Mutations in a Minibinder for a YhcH/YjgK/YiaL Family Protein from Prevotella

The most distinctive residue of this site is a glutamate that ends a short acidic strand. An arginine lies two positions further along the chain, and lysines lie nearby, so a binder here meets both signs of charge within a small area. The target is a YhcH/YjgK/YiaL family protein from Prevotella, and the binder is a helical minibinder of 94 residues.

Target sequence: MVICDLKDSARLEALHPLFKMAFDYLKSHNFLEMPLGKIEIKGDELFINNAESELRTKEAQQLEMHRRYIDIHVPLDGEEIIGWTPTADLDEADTTKPYDEAKDVAKSKGPVHTYFVVRPGQMVIDWPEDAHAPIIGEGKLRKAIVKIKL
Starting binder sequence: QNLPSSDTPEGLREDLRALVLDVQRRIEAHGSSKKGQQYEEYSENIQELLNMNIQSQDELKAAIAKFGPETAREIRRLLAENRAARRRAAAAQQ

The predicted pose of the binder on its target:
Amino acid sequence: MVICDLKDSARLEALHPLFKMAFDYLKSHNFLEMPLGKIEIKGDELFINNAESELRTKEAQQLEMHRRYIDIHVPLDGEEIIGWTPTADLDEADTTKPYDEAKDVAKSKGPVHTYFVVRPGQMVIDWPEDAHAPIIGEGKLRKAIVKIKL
Amino acid sequence: QNLPSSDTPEGLREDLRALVLDVQRRIEAHGSSKKGQQYEEYSENIQELLNMNIQSQDELKAAIAKFGPETAREIRRLLAENRAARRRAAAAQQ
């Protein structure tokens, strides 16, 4: 898991062939002025969900994890609290949603090991090894979620 | 005061947003029970609808149908129930 300012993204570009394309798009577009929905940049290999989310309490939000995609979480108009636990540390008994092949997602009730705050101008990169509990806070949040196929 | 018409994109989005909040409250009330997990799945589906930029009731109906017949019936019921409750609350404030 990596938390970083978007302006410092160049150091991360070597970690995936599509990272530069994704970072350049994030830095060159105002998602707040764009419609909600999916933006396909390179078919199913790179796309962005321009979203509005109702924020949830720490107690309510579950960990989610993916197998086929890297996530980049980018809050646009407010703070986002994100929980993190290494996927390998999760107990199967805490699984709340078994891996769904069609949606590339599994869920767990935790426990969450670490909580951190992400602000506009920052991003969080999650690999399959990073179970994460996003959209924690009060009210609503505009955010972009980048999906990069492994 | 009257709720925005559910026939407009704005009113439709407000109905979906209100339903997300209602379902989140139901999740909190039921915890990790089977019913709580059912509401978690409905919450995901409703959030997906909210983020599809749906412009009409016909478009909404088509999108809901893709979740399968049982889920579609439950989401439609919850949506109608929530809007009826919000209409009553708005009338009581007059």

Every structure and every outcome described here was computed; nothing was measured.

The glutamate is E54 of the target, on the strand N50 to E54, which also carries E52. R56 follows in a loop, while K97, K107 and K140 supply positive charge. In the starting design, binder helix 1 placed R17 in a salt bridge with the target's E52, and V20 and L21 against E54. From helix 2, E40 paired with the target's R56, and E44 with K97 and K107. Near the end of that helix, N51 bonded to the backbone of E52 and lay against A51, and its own backbone bonded with that of G37. N53, in the loop beyond, touched the target's L36. This design was the first baseline.

The mutant with R17→Q in helix 1 and E44→Q in helix 2 scored far below the baseline, which was kept. R17 had paired with the target's E52, and E44 with K97 and K107. The model no longer settled on a reliable placement, so no new contacts could be read. Glutamine is neutral and cannot form salt bridges, which may have contributed, but the two mutations were not separated.

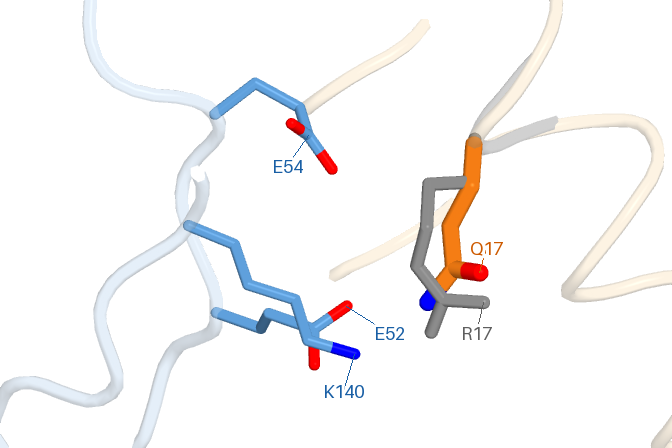
R17→Q laid onto the earlier design's pose, with the old side chain gray, the new one orange and the target's E52, E54 and K140 blue. The close-ups each come from a single predicted structure, whose polar contacts are dashed; some don't hold up in repeat predictions, and the text doesn't count them.

The next mutant joined L21→F in helix 1 with N51→D near the end of helix 2. Its predicted affinity was far lower, and the baseline stayed. L21 had rested against the target's E54, and N51 had bonded to the backbone of E52. Again no dependable pose emerged. Aspartate brings negative charge beside the acidic strand, a possible cause, though the phenylalanine may have shared in the loss.

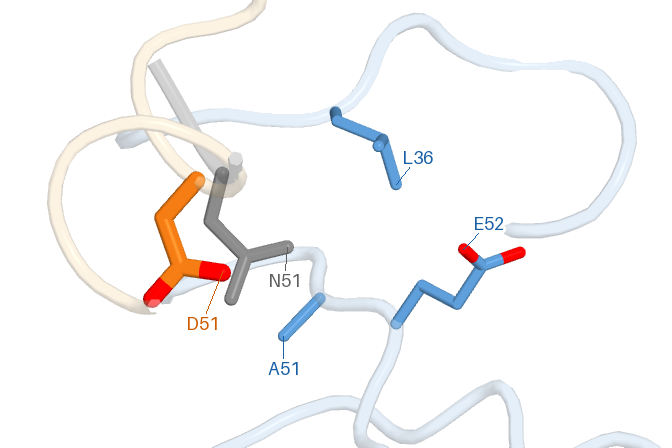
N51→D laid onto the earlier design's pose, with the target's L36, A51 and E52.

E40→R, in helix 2, was tried alone, and predicted affinity was about level with the baseline, which was not replaced. The salt bridge between E40 and the target's R56 went, as did E44's with K97. In return, R40 hydrogen-bonded to the backbone of the target's A60 and lay against Q62. Elsewhere, R17 touched E54, Q24 bonded to the backbone of L55, and I27 met A60. The new contacts may have offset the lost charge pairs.

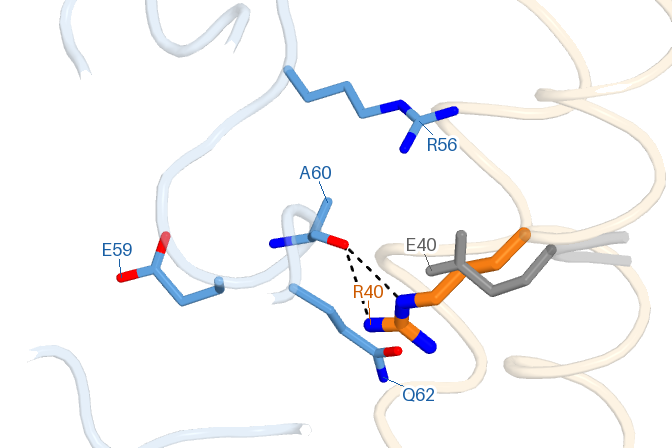
E40→R, with the target's R56, E59, A60 and Q62.

Q47→M, also in helix 2, was expected to be a weaker binder than the baseline, so it was not carried forward. Q47 had made only slight contact with the target's E52, S53 and E54, and M47 held no lasting contact at all. R17 also moved out of the neighborhood of K140. Methionine cannot replace glutamine's polar bonding, but so slight a starting contact leaves the result largely unexplained.

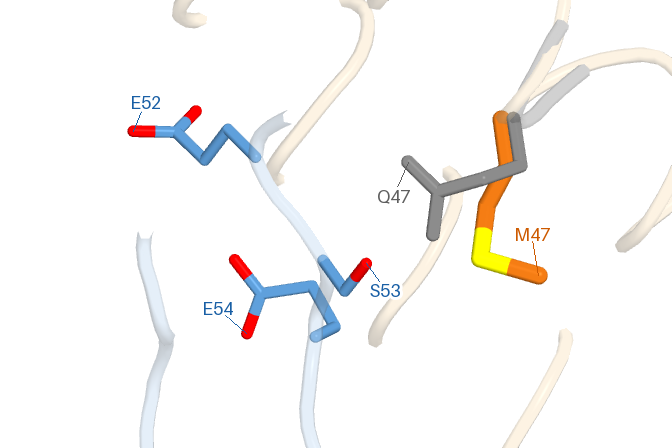
Q47→M, with the target's E52, S53 and E54.

In another mutant, E44→G was combined with Q47→E, both in helix 2. The modelled interface deteriorated badly, and the baseline stood. E44 had bridged to the target's K97 and K107, while Q47 sat lightly beside E52, S53 and E54. The prediction gave no trustworthy pose. Glycine removes the acid facing two lysines, and E47 adds one near two glutamates; either change, or both, could have hurt.

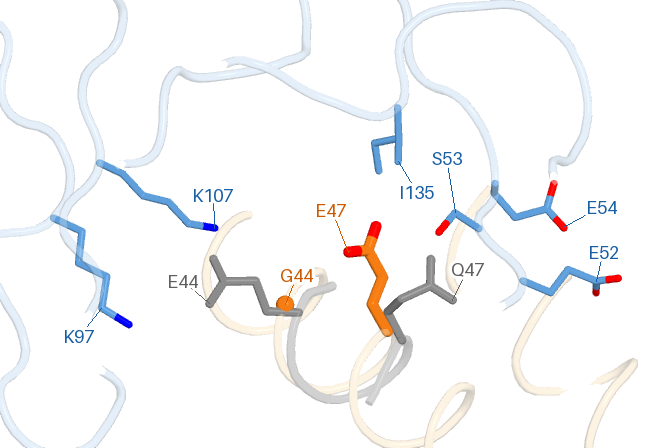
Q47→E and E44→G, with the target's E52, S53, E54, K97, K107 and I135.

R17→K in helix 1 came together with N53→Y in the loop after helix 2. This mutant scored far below the baseline and was dropped. R17 had paired with the target's E52, and N53 had touched L36. The new placement was too uncertain to read. Lysine keeps the positive charge, so loss of charge cannot be the explanation, and the pair does not show which mutation did the harm.

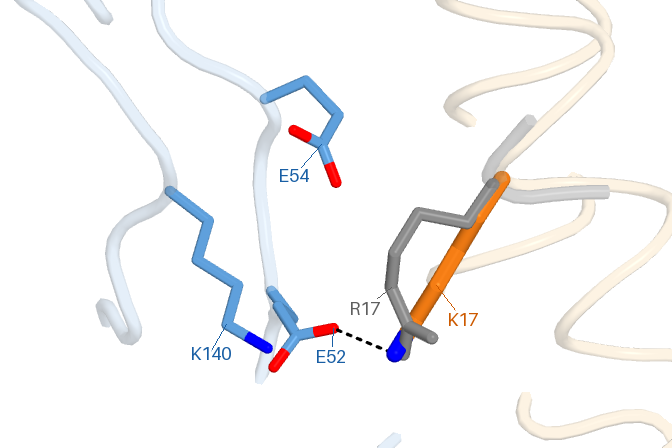
R17→K, with the target's E52, E54 and K140.

The mutant carrying I27→E in helix 1 and E40→I in helix 2 was predicted to bind about as well as the baseline, which remained in place. I27 had only grazed the target's R56, whereas E27 formed a salt bridge with it. I40 gave up the bridge that E40 had made and kept slight contact with R56 and Q62. R17 gained contact with E54, and E44 lost K97. The acid facing R56 had in effect changed helices, which may be why little changed overall.

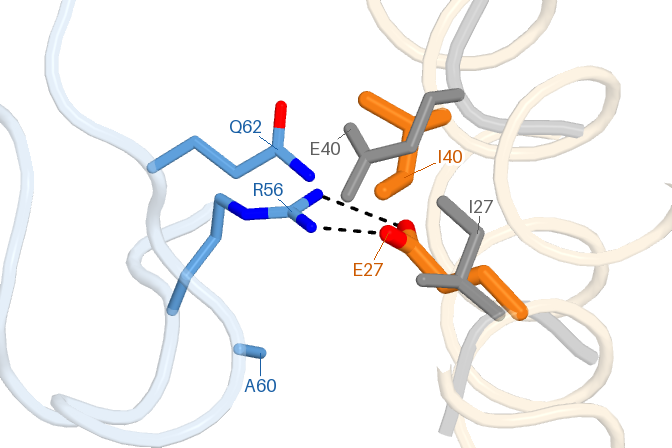
E40→I and I27→E, with the target's R56, A60 and Q62.

L21→E put an acid in helix 1, and predicted affinity fell; the baseline was retained. L21 had lain against the target's E54, and E21 now stood close to that same glutamate. Repulsion between two negative charges is a likely reason, and here no second mutation clouds the reading.

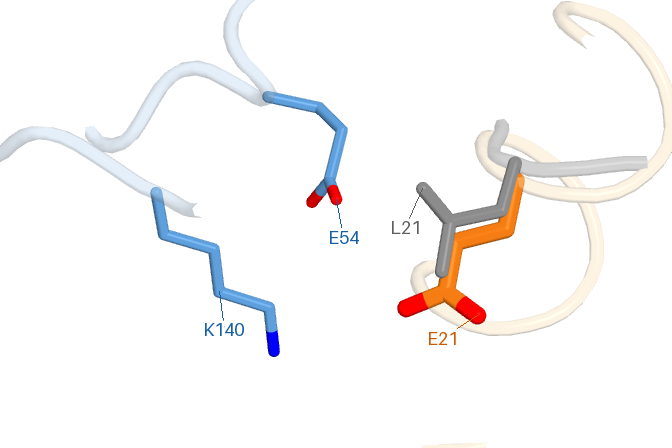
L21→E, with the target's E54 and K140.

Q24→D in helix 1 was paired with Q37→R in helix 2. The mutant scored below the baseline and was not kept. Q24 had brushed the target's E54, L55 and R56, and D24 made a salt bridge with R56. R37 lost the contact Q37 had with T96. R13 gained a bridge to E52, E40 reached Q62, and Q47 bonded to the backbone of E54, but N51 lost its bond to the backbone of E52. An acid near E54 may have cost more than the new bridge returned, though the paired mutations leave this open.

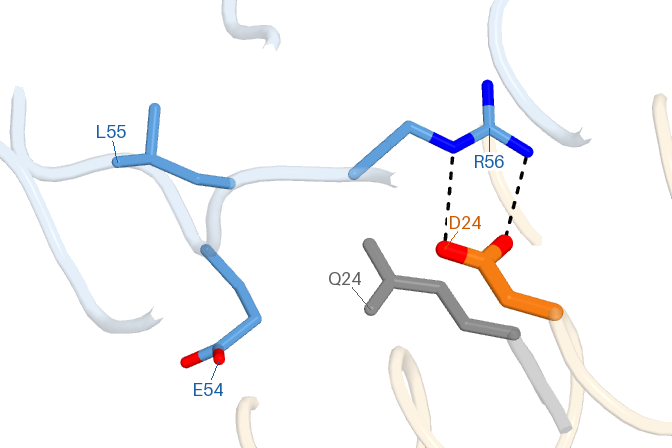
Q24→D, with the target's E54, L55 and R56.

Two larger aromatic residues followed together, V20→Y in helix 1 and N53→W in the loop. The modelled interface deteriorated, and the baseline held. Y20 still lay against the target's E54, and W53 still touched L36, as their predecessors had. R13 even gained a salt bridge with E52, and Q24 a hydrogen bond to R56. The contacts therefore do not explain the loss.

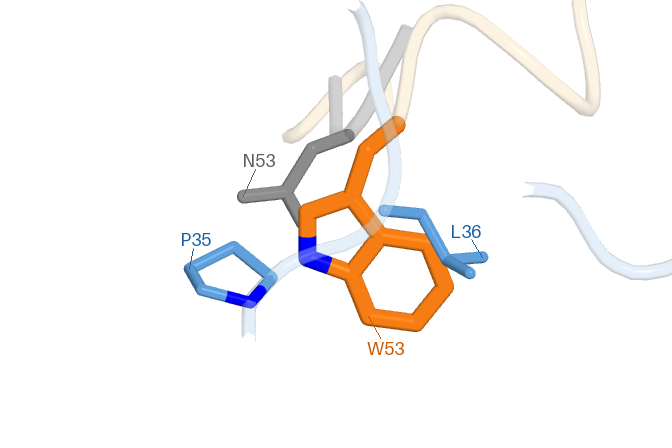
N53→W, with the target's P35 and L36.

Q37→E, a single mutation in helix 2, brought no real change in predicted affinity, and the baseline was left as it was. Q37 had rested against the target's T96, and E37 kept no stable contact. That contact probably contributed little.

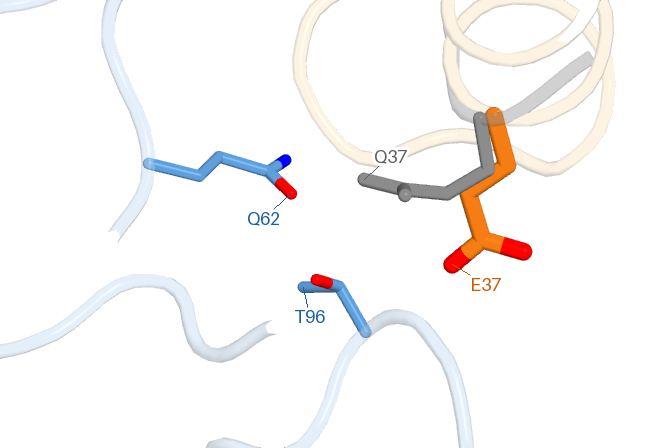
Q37→E, with the target's Q62 and T96.

L21→F in helix 1 was next combined with L50→W in helix 2. The mutant scored on a par with the baseline, which was kept. F21 stayed against the target's E54, as L21 had. W50 turned a faint touch on L36 and E52 into firm contact with both, plus a hydrogen bond to E52, while V20 lost its contact with E54. The broad, nonpolar tryptophan ring suits L36, but that gain may have been offset by the loss at V20.

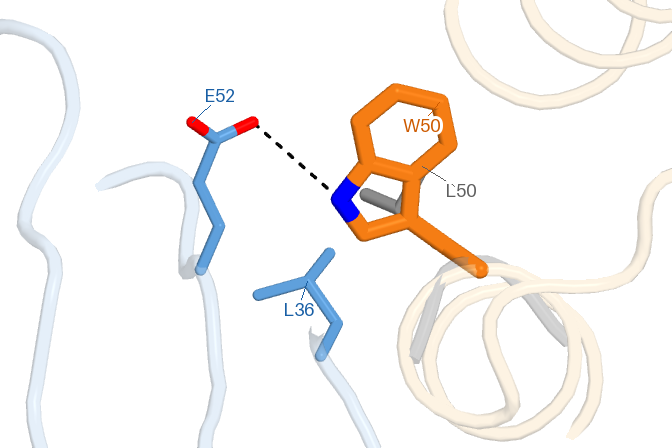
L50→W, with the target's L36 and E52.

E40→Q and Q47→R, both in helix 2, made a mutant expected to be a weaker binder, and it was set aside. Q40 replaced the salt bridge to the target's R56 with a hydrogen bond, and added a bond to the backbone of A60 and contact with Q62. R47 bonded to the backbone of E54 and lay against R56 and I135. Q37 also bonded to Q62, and S43 to R56, while E44 lost K97. Contacts grew in number, yet R47 brought positive charge close to R56, which may have counted against the pair.

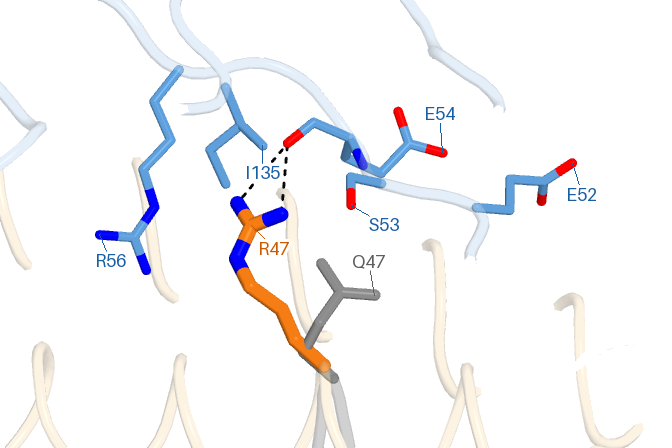
Q47→R, with the target's E52, S53, E54, R56 and I135.

With Q24→R in helix 1 and E44→D in helix 2, predicted affinity rose, and both mutations were carried into a new baseline. Q24 had only skimmed the target's E54, L55 and R56. R24 bonded to the backbone of E54 and lay against E54 and R56, despite sharing R56's positive charge. D44 kept the bridge to K107 but not to K97, which E41 now took up. R13 also paired with E52, and R17 touched E54. A positive side chain beside E54 is a plausible source of the gain, but the pair does not isolate it from E44→D.

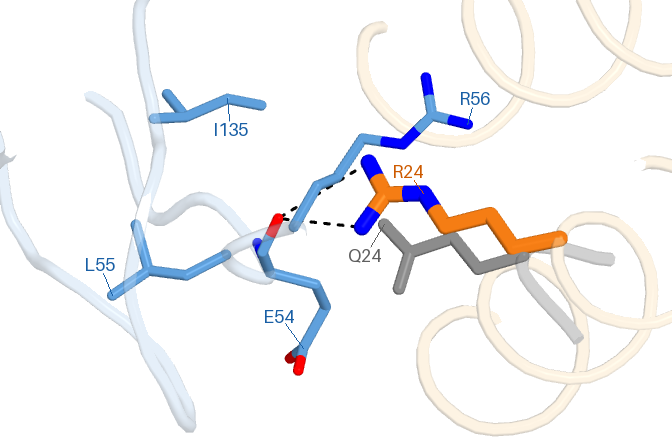
Q24→R, with the target's E54, L55, R56 and I135.

On this baseline, Q47→M in helix 2 was joined by N82→S in helix 4. The mutant scored above the baseline and replaced it, with both mutations kept. Q47 had by now bonded to the backbone of the target's E52 and E54 and lain against S53; M47 kept only the contact with S53. Position 82 had no stable contact before or after, and R13 lost its bridge to E52. The contacts do not account for the improvement. Q47→M alone had lowered the prediction on the earlier baseline, so its effect may depend on its surroundings, or N82→S may have helped.

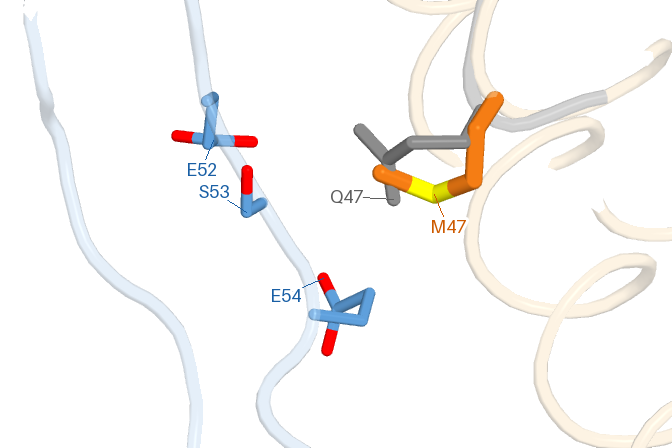
Q47→M, with the target's E52, S53 and E54.

N51→S, near the end of helix 2, was tested alone, and the modelled interface improved, so it too was carried forward. S51 kept N51's contact with the target's A51 and its bond to the backbone of E52, and its own backbone bonded with that of G37. R13 regained E52, E40 bonded to Q62, and R17 shifted from E54 to K140, while N53 lost L36. Serine is smaller yet still polar and uncharged, which may suit this close contact.

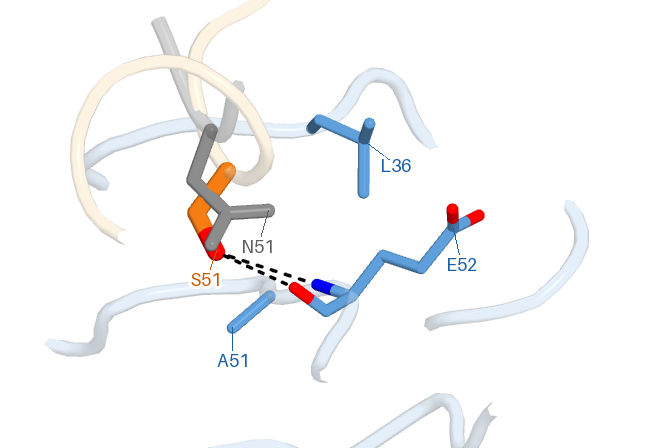
N51→S, with the target's L36, A51 and E52.

The best design overall was this last mutant, carrying Q24→R, E44→D, Q47→M, N51→S and N82→S. Its predicted affinity was far higher than the starting design's.

Final binder sequence: QNLPSSDTPEGLREDLRALVLDVRRRIEAHGSSKKGQQYEEYSDNIMELLSMNIQSQDELKAAIAKFGPETAREIRRLLAESRAARRRAAAAQQ

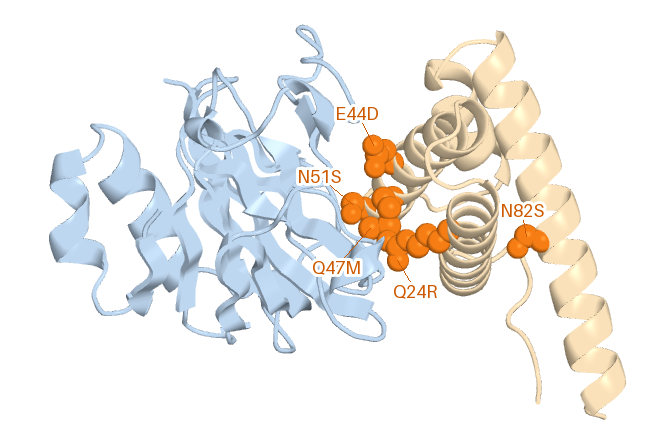
The whole final complex, with the target pale blue, the binder pale orange and the side chains that differ from the start as orange spheres.

The predictions favor a binder that answers each charge on this target with its opposite. Facing E52 and E54, they favor basic residues at 17 and 24 and a nonpolar one at 21. Both replacements of R17 failed, though always alongside another mutation. L21→E did worse by itself, while phenylalanine there was tolerated in one pair and not in another. Facing K97 and K107, they favor acids at 41 and 44, with aspartate at 44 part of an improved pair and both uncharged substitutes part of failed ones. An acid at 40 can pair with R56, but that position tolerated other side chains. Position 51 favors a small, uncharged polar residue beside A51 and E52. Position 47 stays uncertain, since methionine lost in one setting and gained in another. The clearest thing to avoid is an acid against E54; added bulk at 20 and 53 also fared poorly, though only in combination. More contacts did not reliably mean a better prediction.